A loop tryptophan, flanked by two glycines on one side and a strand on the other, is the landmark of this site on an actinomycete proprotein convertase P-domain-containing protein. The binder is an antibody Fv.

Target: PDPDPEPPAGDYVNTDNVNIPDYGGWVASDINVTGRSGNGPAALKVAVDIKHTFRGDLTVVLEAPDGTDFVLKNWSYYDSAANVVETYTVDASRVAANGTWQLWVRDSYPNDTGYIDSFGLTF

Starting design: VH: QVQLVQSGAEVKKPGSSVKVSCKASGYIFEIDLIHWVRQAPGQGLEWMGWIEMNSGYTQYNEKFKGRVTITADKSTSTAYMELSSLRSEDTAVYYCARERLNTLYWGQGTTVTVSS VL: DIQMTQSPSSLSASVGDRVTITCKASQNIESLLAWYQQKPGKAPKSLISSASTLQSGVPSRFSGSGSGTDFTLTISSLQPEDFATYFCQQNYTPPTTFGQGTKVEIK

Modelled complex:
Amino acid sequence: PDPDPEPPAGDYVNTDNVNIPDYGGWVASDINVTGRSGNGPAALKVAVDIKHTFRGDLTVVLEAPDGTDFVLKNWSYYDSAANVVETYTVDASRVAANGTWQLWVRDSYPNDTGYIDSFGLTF
Amino acid sequence: QVQLVQSGAEVKKPGSSVKVSCKASGYIFEIDLIHWVRQAPGQGLEWMGWIEMNSGYTQYNEKFKGRVTITADKSTSTAYMELSSLRSEDTAVYYCARERLNTLYWGQGTTVTVSS
Amino acid sequence: DIQMTQSPSSLSASVGDRVTITCKASQNIESLLAWYQQKPGKAPKSLISSASTLQSGVPSRFSGSGSGTDFTLTISSLQPEDFATYFCQQNYTPPTTFGQGTKVEIK
Repeated sequence: PDPDPEPPAGDYVNTDNVNIPDYGGWVASDINVTGRSGNGPAALKVAVDIKHTFRGDLTVVLEAPDGTDFVLKNWSYYDSAANVVETYTVDASRVAANGTWQLWVRDSYPNDTGYIDSFGLTF
Repeated sequence: QVQLVQSGAEVKKPGSSVKVSCKASGYIFEIDLIHWVRQAPGQGLEWMGWIEMNSGYTQYNEKFKGRVTITADKSTSTAYMELSSLRSEDTAVYYCARERLNTLYWGQGTTVTVSS
Repeated sequence: DIQMTQSPSSLSASVGDRVTITCKASQNIESLLAWYQQKPGKAPKSLISSASTLQSGVPSRFSGSGSGTDFTLTISSLQPEDFATYFCQQNYTPPTTFGQGTKVEIK
């Protein structure tokens, strides 16, 4: 068996690291989706792998090509665990599938650091 | 979409306080921040702080040494900025601005004049 | 605090000219830089976020480039409506800070 978590997977994946400034502004990882027609699915899978020393500091948002925001995780005062390694489901049935999708992350509290390790979409 | 409408111009004496309002119309996402930024005549922009409307959580520029207080009333979708112990160098246009993912969308501005 | 220094502080140019405005940060801010346009008596308007992302409704003659400490706003063919003051802003670490502005006058 493979004890290591697999990196986030999907039809489209961005594995470039994006630094998350401590107590700073938003940073984004981008995926440009092409070759689809119409809207996304009602159950769009959003695979997220963020390395961070205190995940409760993080707000994580998916932005669709038309600017629609899906808040995946808001900050949590009490959540001191490291890292965000999750697959979220969002209803993308009202937004066009093609275009640039962005995973936005902000660290809202001082003294912890991290980076977006990877981000993936499965339609 | 969100429009920000600020309260009207104020003329104040030194040592007094001013409270500027910023009413949001339309839908504000729970993660959006409302910033306060001022601009003295002929000068650049100076950040004062922000508030997250839904939680009331704030961040301040330490330059103002506790003279600024930013609050929100969720029931009216209104943010407030109060600046106390006014000095003549506080004469400026005060803007509120909604931040959505590193982009600011600005209110029309409120002129505050501090003179004897 | 991170100091943002713009150059030049003012310039005059003719319609059709390529105009370049620079912004230098006192420390590495990665790509967390925005550009704003402000016309007299008006609130600032966002042009560019994240160093190079053109905002909706902003003409394609505007572009941004750079990372780290050195950033550039370019207007590829200056138009009469581009008469304004331009500001950069870092949002890398609080307090967020702005450049002093560059006033662009159309000759």

All structures and binding effects here are computed, so they are presumably reasonable guesses rather than measurements. H: and L: mark the antibody's heavy and light chains, each numbered sequentially. Target residues, such as that tryptophan, W26, have no prefix. Each trial is compared with the baseline, the best design so far.

## Trial 1

H:L101 in CDR-H3 lies against W26, E63 and W104, while L:Y92 in CDR-L3 rests on P21. What do H:L101A and L:Y92W do together?

Result: The pair is predicted to weaken binding. Alanine keeps only W104, and neighboring H:N102 stops packing on W26. Tryptophan adds N19 and H:R100 gains a salt bridge to E63, but these probably cannot offset the lost packing.

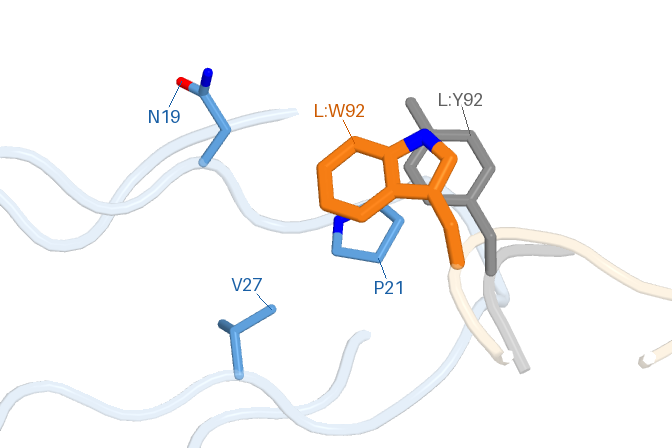
L:Y92W near N19, P21 and V27, with the old side chain gray, the new one orange and target residues blue. In every panel, a dashed line is a polar contact in that particular model; the discussion ignores those that don't recur across predictions.

## Trial 2

H:N102 packs against W26 and hydrogen-bonds to its backbone; L:T93 has no steady contact. How do H:N102G and L:T93I fare?

Result: Predicted binding is about the same, and the baseline stays. Glycine only grazes W26, and isoleucine brushes P21, D22 and G24. A new backbone hydrogen bond from L:Y92 to G25 and contact between H:L101 and V61 may compensate.

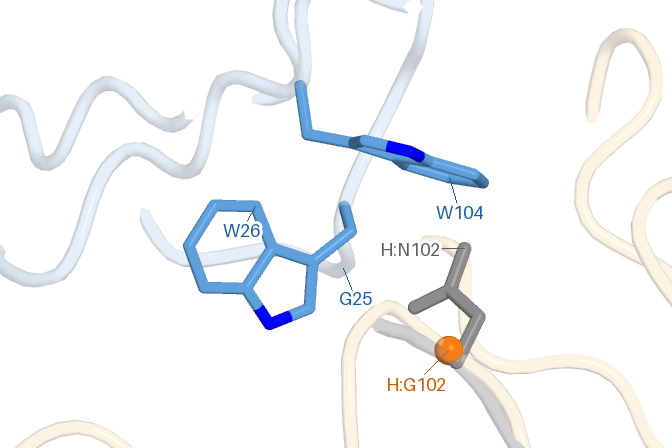
H:N102G beside G25, W26 and W104.

## Trial 3

H:L101 touches W26, E63 and W104. What follows from H:L101F alone?

Result: It is predicted to strengthen binding and joins the baseline. Phenylalanine keeps those partners and adds V61 and D69, while H:R100 gains a salt bridge to E63. The broad ring likely covers the surface by the two tryptophans more fully.

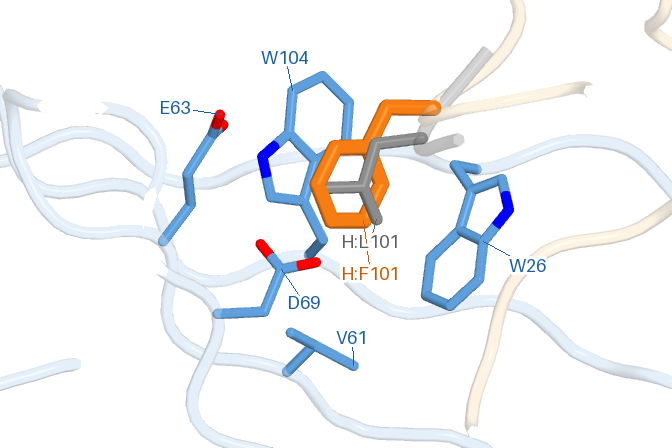
H:L101F among W26, V61, E63, D69 and W104.

## Trial 4

H:E30 in CDR-H1 leans on V71. H:E52 in CDR-H2 hydrogen-bonds to W75 and forms a salt bridge with R106. What about H:E30W with H:E52L?

Result: This design is expected to be a weaker binder and is dropped. Neither new residue holds a steady contact. Leucine cannot replace glutamate's polar bonds, a plausible cause, though losing V71 may also matter.

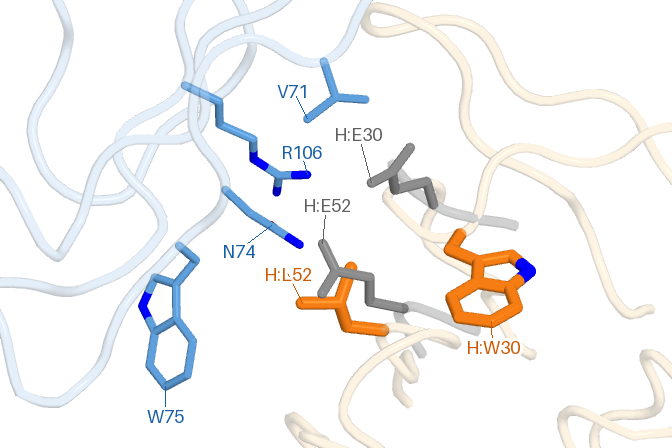
H:E30W and H:E52L with V71, N74, W75 and R106.

## Trial 5

H:Y57 packs against W75 and Y109. H:R100 forms salt bridges with E63 and D69 and hydrogen-bonds to the G67 backbone. How do H:Y57R and H:R100H change binding?

Result: A stronger binder is expected, and both enter the baseline. Arginine retains the aromatic partners and adds a hydrogen bond to the S108 backbone; histidine has just a hydrogen bond to D69. The salt bridges appear dispensable, but neither substitution can be credited alone.

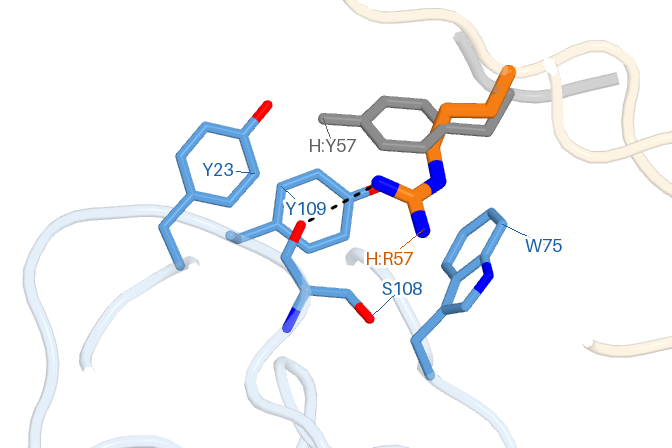
H:Y57R near Y23, W75, S108 and Y109.

## Trial 6

H:R57 contacts W75, Y109 and the S108 backbone; H:F101 spans W26, V61, E63, D69 and W104. What is the effect of H:R57K with H:F101P?

Result: Binding is predicted to weaken, so neither is kept. Lysine preserves arginine's contacts, but proline touches only the tryptophans, and H:N102 loses its hydrogen bond to W26. Proline's small, rigid ring may unsettle the loop, even though H:I31 gains packing nearby.

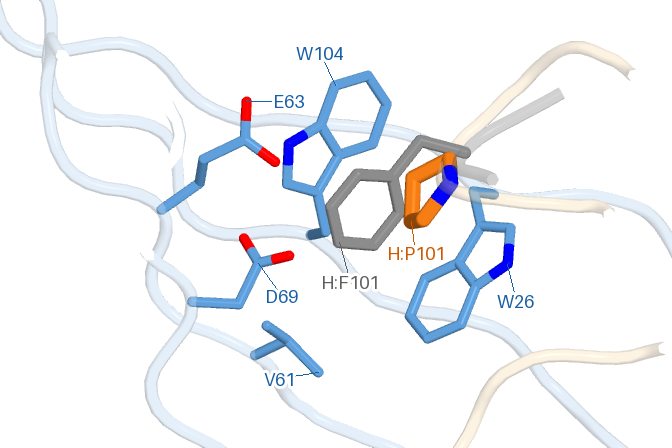
H:F101P among W26, V61, E63, D69 and W104.

## Trial 7

H:S55 grazes W75, and H:H100 hydrogen-bonds to D69. Where do H:S55M and H:H100Y lead?

Result: Predicted binding hardly moves, and the baseline stands. Methionine finds no steady partner, while tyrosine hydrogen-bonds to E63, D69 and the G67 backbone. Lost hydrogen bonds from H:E52 to W75 and H:Q59 to Y23 may cancel that gain.

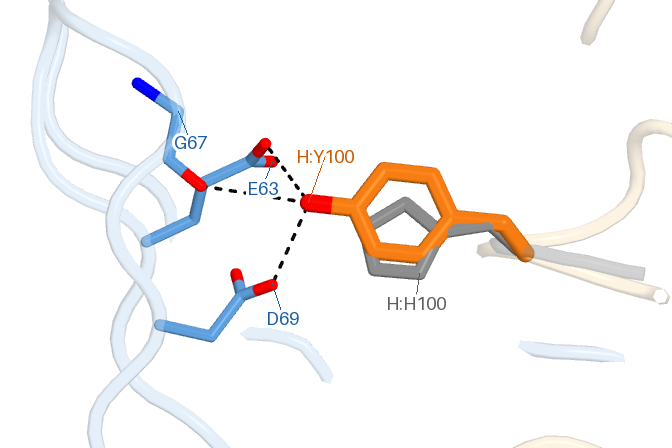
H:H100Y beside E63, G67 and D69.

## Trial 8

H:E30 rests on V71, and H:L33 lightly touches R106. What happens with H:E30R and H:L33R?

Result: No real change in binding is predicted, and neither is adopted. H:R30 still packs on V71. H:R33 lies against R106, bringing like charges close, but a salt bridge gained between H:E52 and R106 may balance the repulsion.

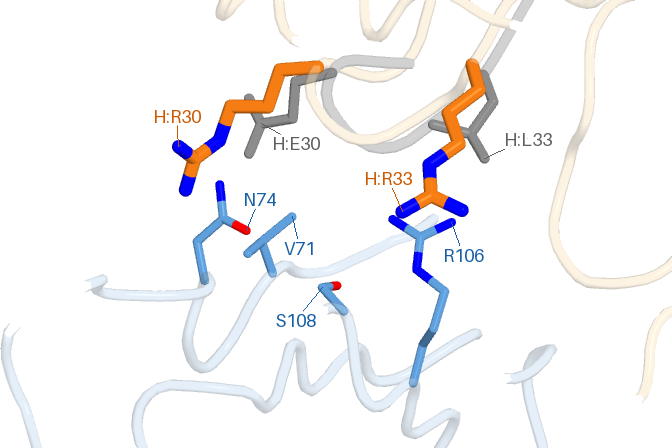
H:L33R and H:E30R with V71, N74, R106 and S108.

## Trial 9

H:I31 packs against W26, and L:Y92 against P21. How does H:I31M with L:Y92F compare?

Result: Expected binding is similar, leaving the baseline in place. Methionine also reaches T59 and N74, while H:Q59 loses its hydrogen bond to Y23. Phenylalanine keeps P21, suggesting that tyrosine's hydroxyl matters little.

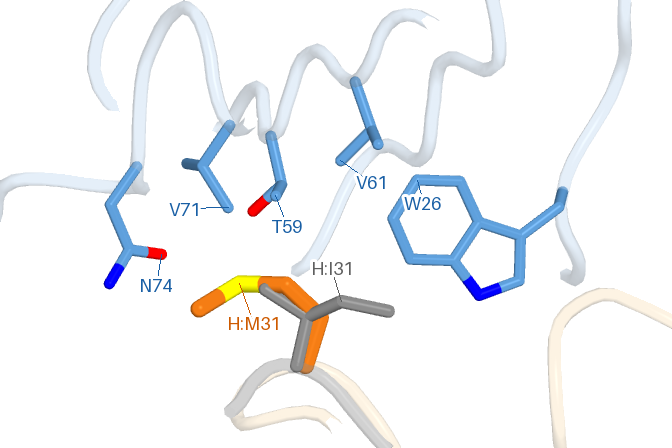
H:I31M near W26, T59, V61, V71 and N74.

## Trial 10

H:R57 meets W75, Y109 and S108, while H:F101 covers W26, V61, E63, D69 and W104. What if they undergo H:R57L and H:F101L?

Result: Binding is predicted to stay about level, and the baseline is retained. H:L57 loses the S108 hydrogen bond, and H:L101 keeps only the tryptophans. CDR-H1 rearranges: H:F29 loses its packing, H:I31 gains V61 and V71, and H:E30 bonds to N74. This may compensate, so phenylalanine's earlier advantage could depend on its surroundings.

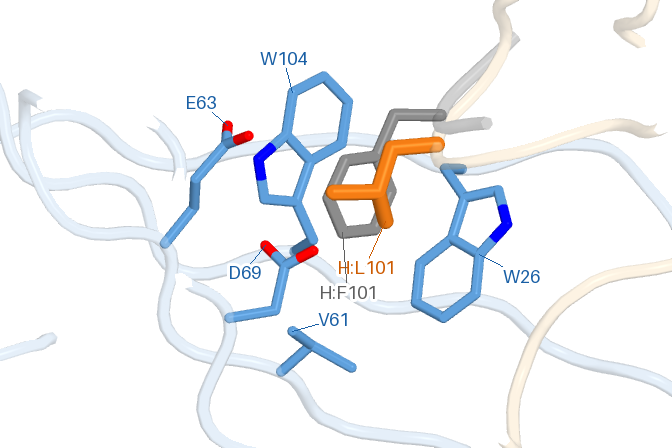
H:F101L among W26, V61, E63, D69 and W104.

## Trial 11

H:I31 lies on W26; H:T103 has no steady target contact. What comes of H:I31V and H:T103V?

Result: Together they are predicted to strengthen binding, and both are carried forward. H:V31 touches T59 and V61 as well as W26, perhaps because the shorter branched chain seats more closely. H:V103 remains off the target, but an indirect contribution cannot be excluded.

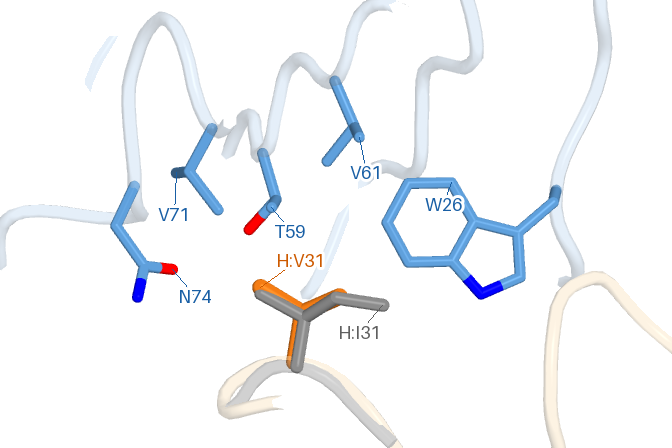
H:I31V near W26, T59, V61, V71 and N74.

## Trial 12

L:E30 in CDR-L1 packs against N19 and hydrogen-bonds to it. What does L:E30N do?

Result: Predicted binding is essentially unchanged, and glutamate stays. The shorter asparagine only skims N19, so that hydrogen bond probably contributes little.

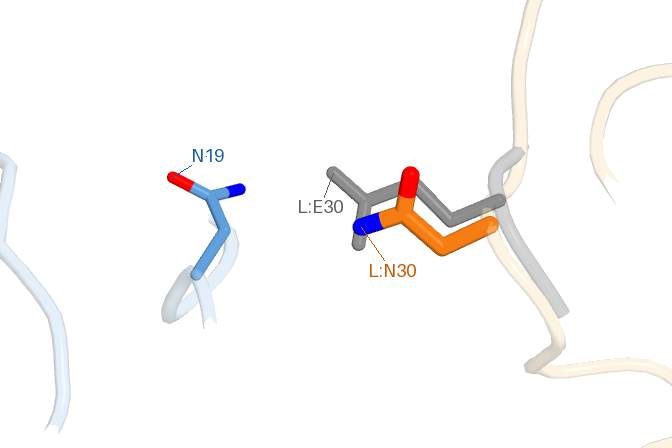
L:E30N beside N19.

## Trial 13

H:E30 touches V71, and L:Y92 touches P21. How do H:E30R and L:Y92H perform?

Result: Comparable binding is expected, and the baseline holds. Both contacts survive. V71 seems to need only the side chain's hydrocarbon stem, whatever its charge, and P21 appears to accept various rings.

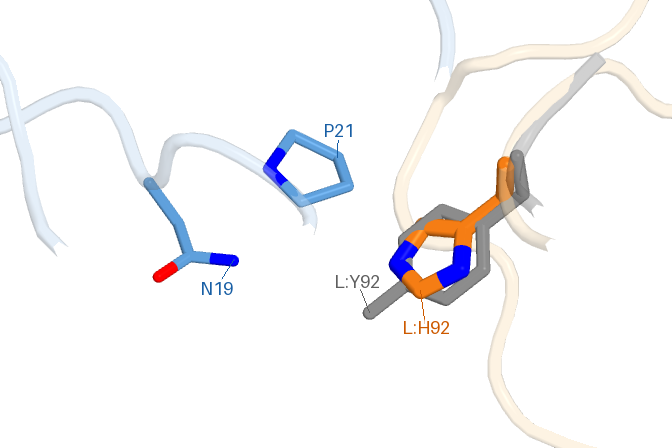
L:Y92H beside N19 and P21.

## Trial 14

H:F29 covers V61, D69 and V71, while H:F101 contacts W26, V61, E63, D69 and W104. What results from H:F29W with H:F101D?

Result: This is expected to be a far weaker binder and is discarded. Tryptophan keeps only D69. Aspartate packs only on W104 and places negative charge near E63. Repulsion and lost nonpolar packing probably combine, though each substitution's share is unknown.

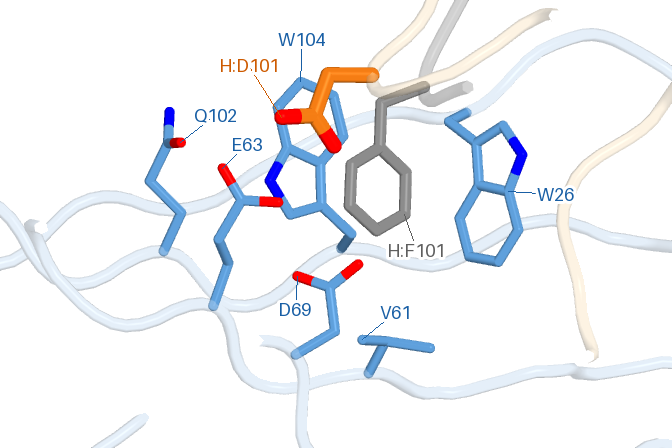
H:F101D among W26, V61, E63, D69, Q102 and W104.

## What the target wants

The best design carries H:I31V, H:Y57R, H:R100H, H:L101F and H:T103V. It has a confidently modelled interface and is predicted to bind far more strongly than the start.

Final design: VH: QVQLVQSGAEVKKPGSSVKVSCKASGYIFEVDLIHWVRQAPGQGLEWMGWIEMNSGRTQYNEKFKGRVTITADKSTSTAYMELSSLRSEDTAVYYCAREHFNVLYWGQGTTVTVSS VL: DIQMTQSPSSLSASVGDRVTITCKASQNIESLLAWYQQKPGKAPKSLISSASTLQSGVPSRFSGSGSGTDFTLTISSLQPEDFATYFCQQNYTPPTTFGQGTKVEIK

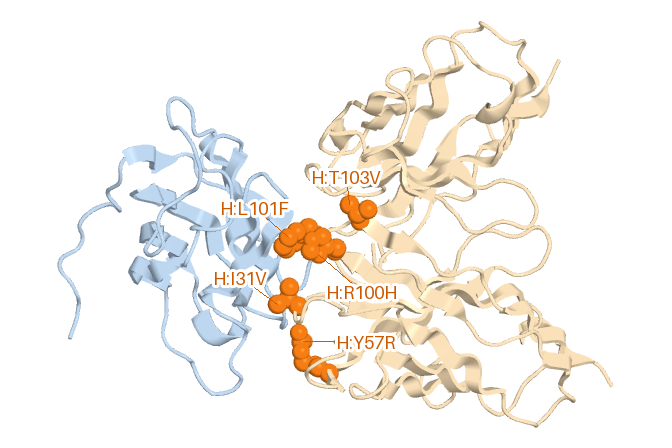
The final complex, with the target pale blue, the binder pale orange and side chains that differ from the start as orange spheres.

The predictions favor nonpolar coverage of W26, W104, V61 and V71. Position H:101 suits a large hydrophobic residue, preferably phenylalanine, supported by H:F29 and a compact valine at H:31.

Around this core, they favor glutamate at H:52 near W75 and R106, a side chain at H:57 that packs on W75, and a hydrogen-bonding partner for D69 at H:100, which need not be charged. The light chain covers the P21–G25 loop, with a ring at L:92 against P21. Charge at H:30 and L:30 appears to matter little.

The predictions argue against alanine, proline and especially aspartate at H:101, tryptophan at H:29, and H:E30W with H:E52L, although each was tested only in a pair. Extra contacts alone do not reliably improve predicted binding.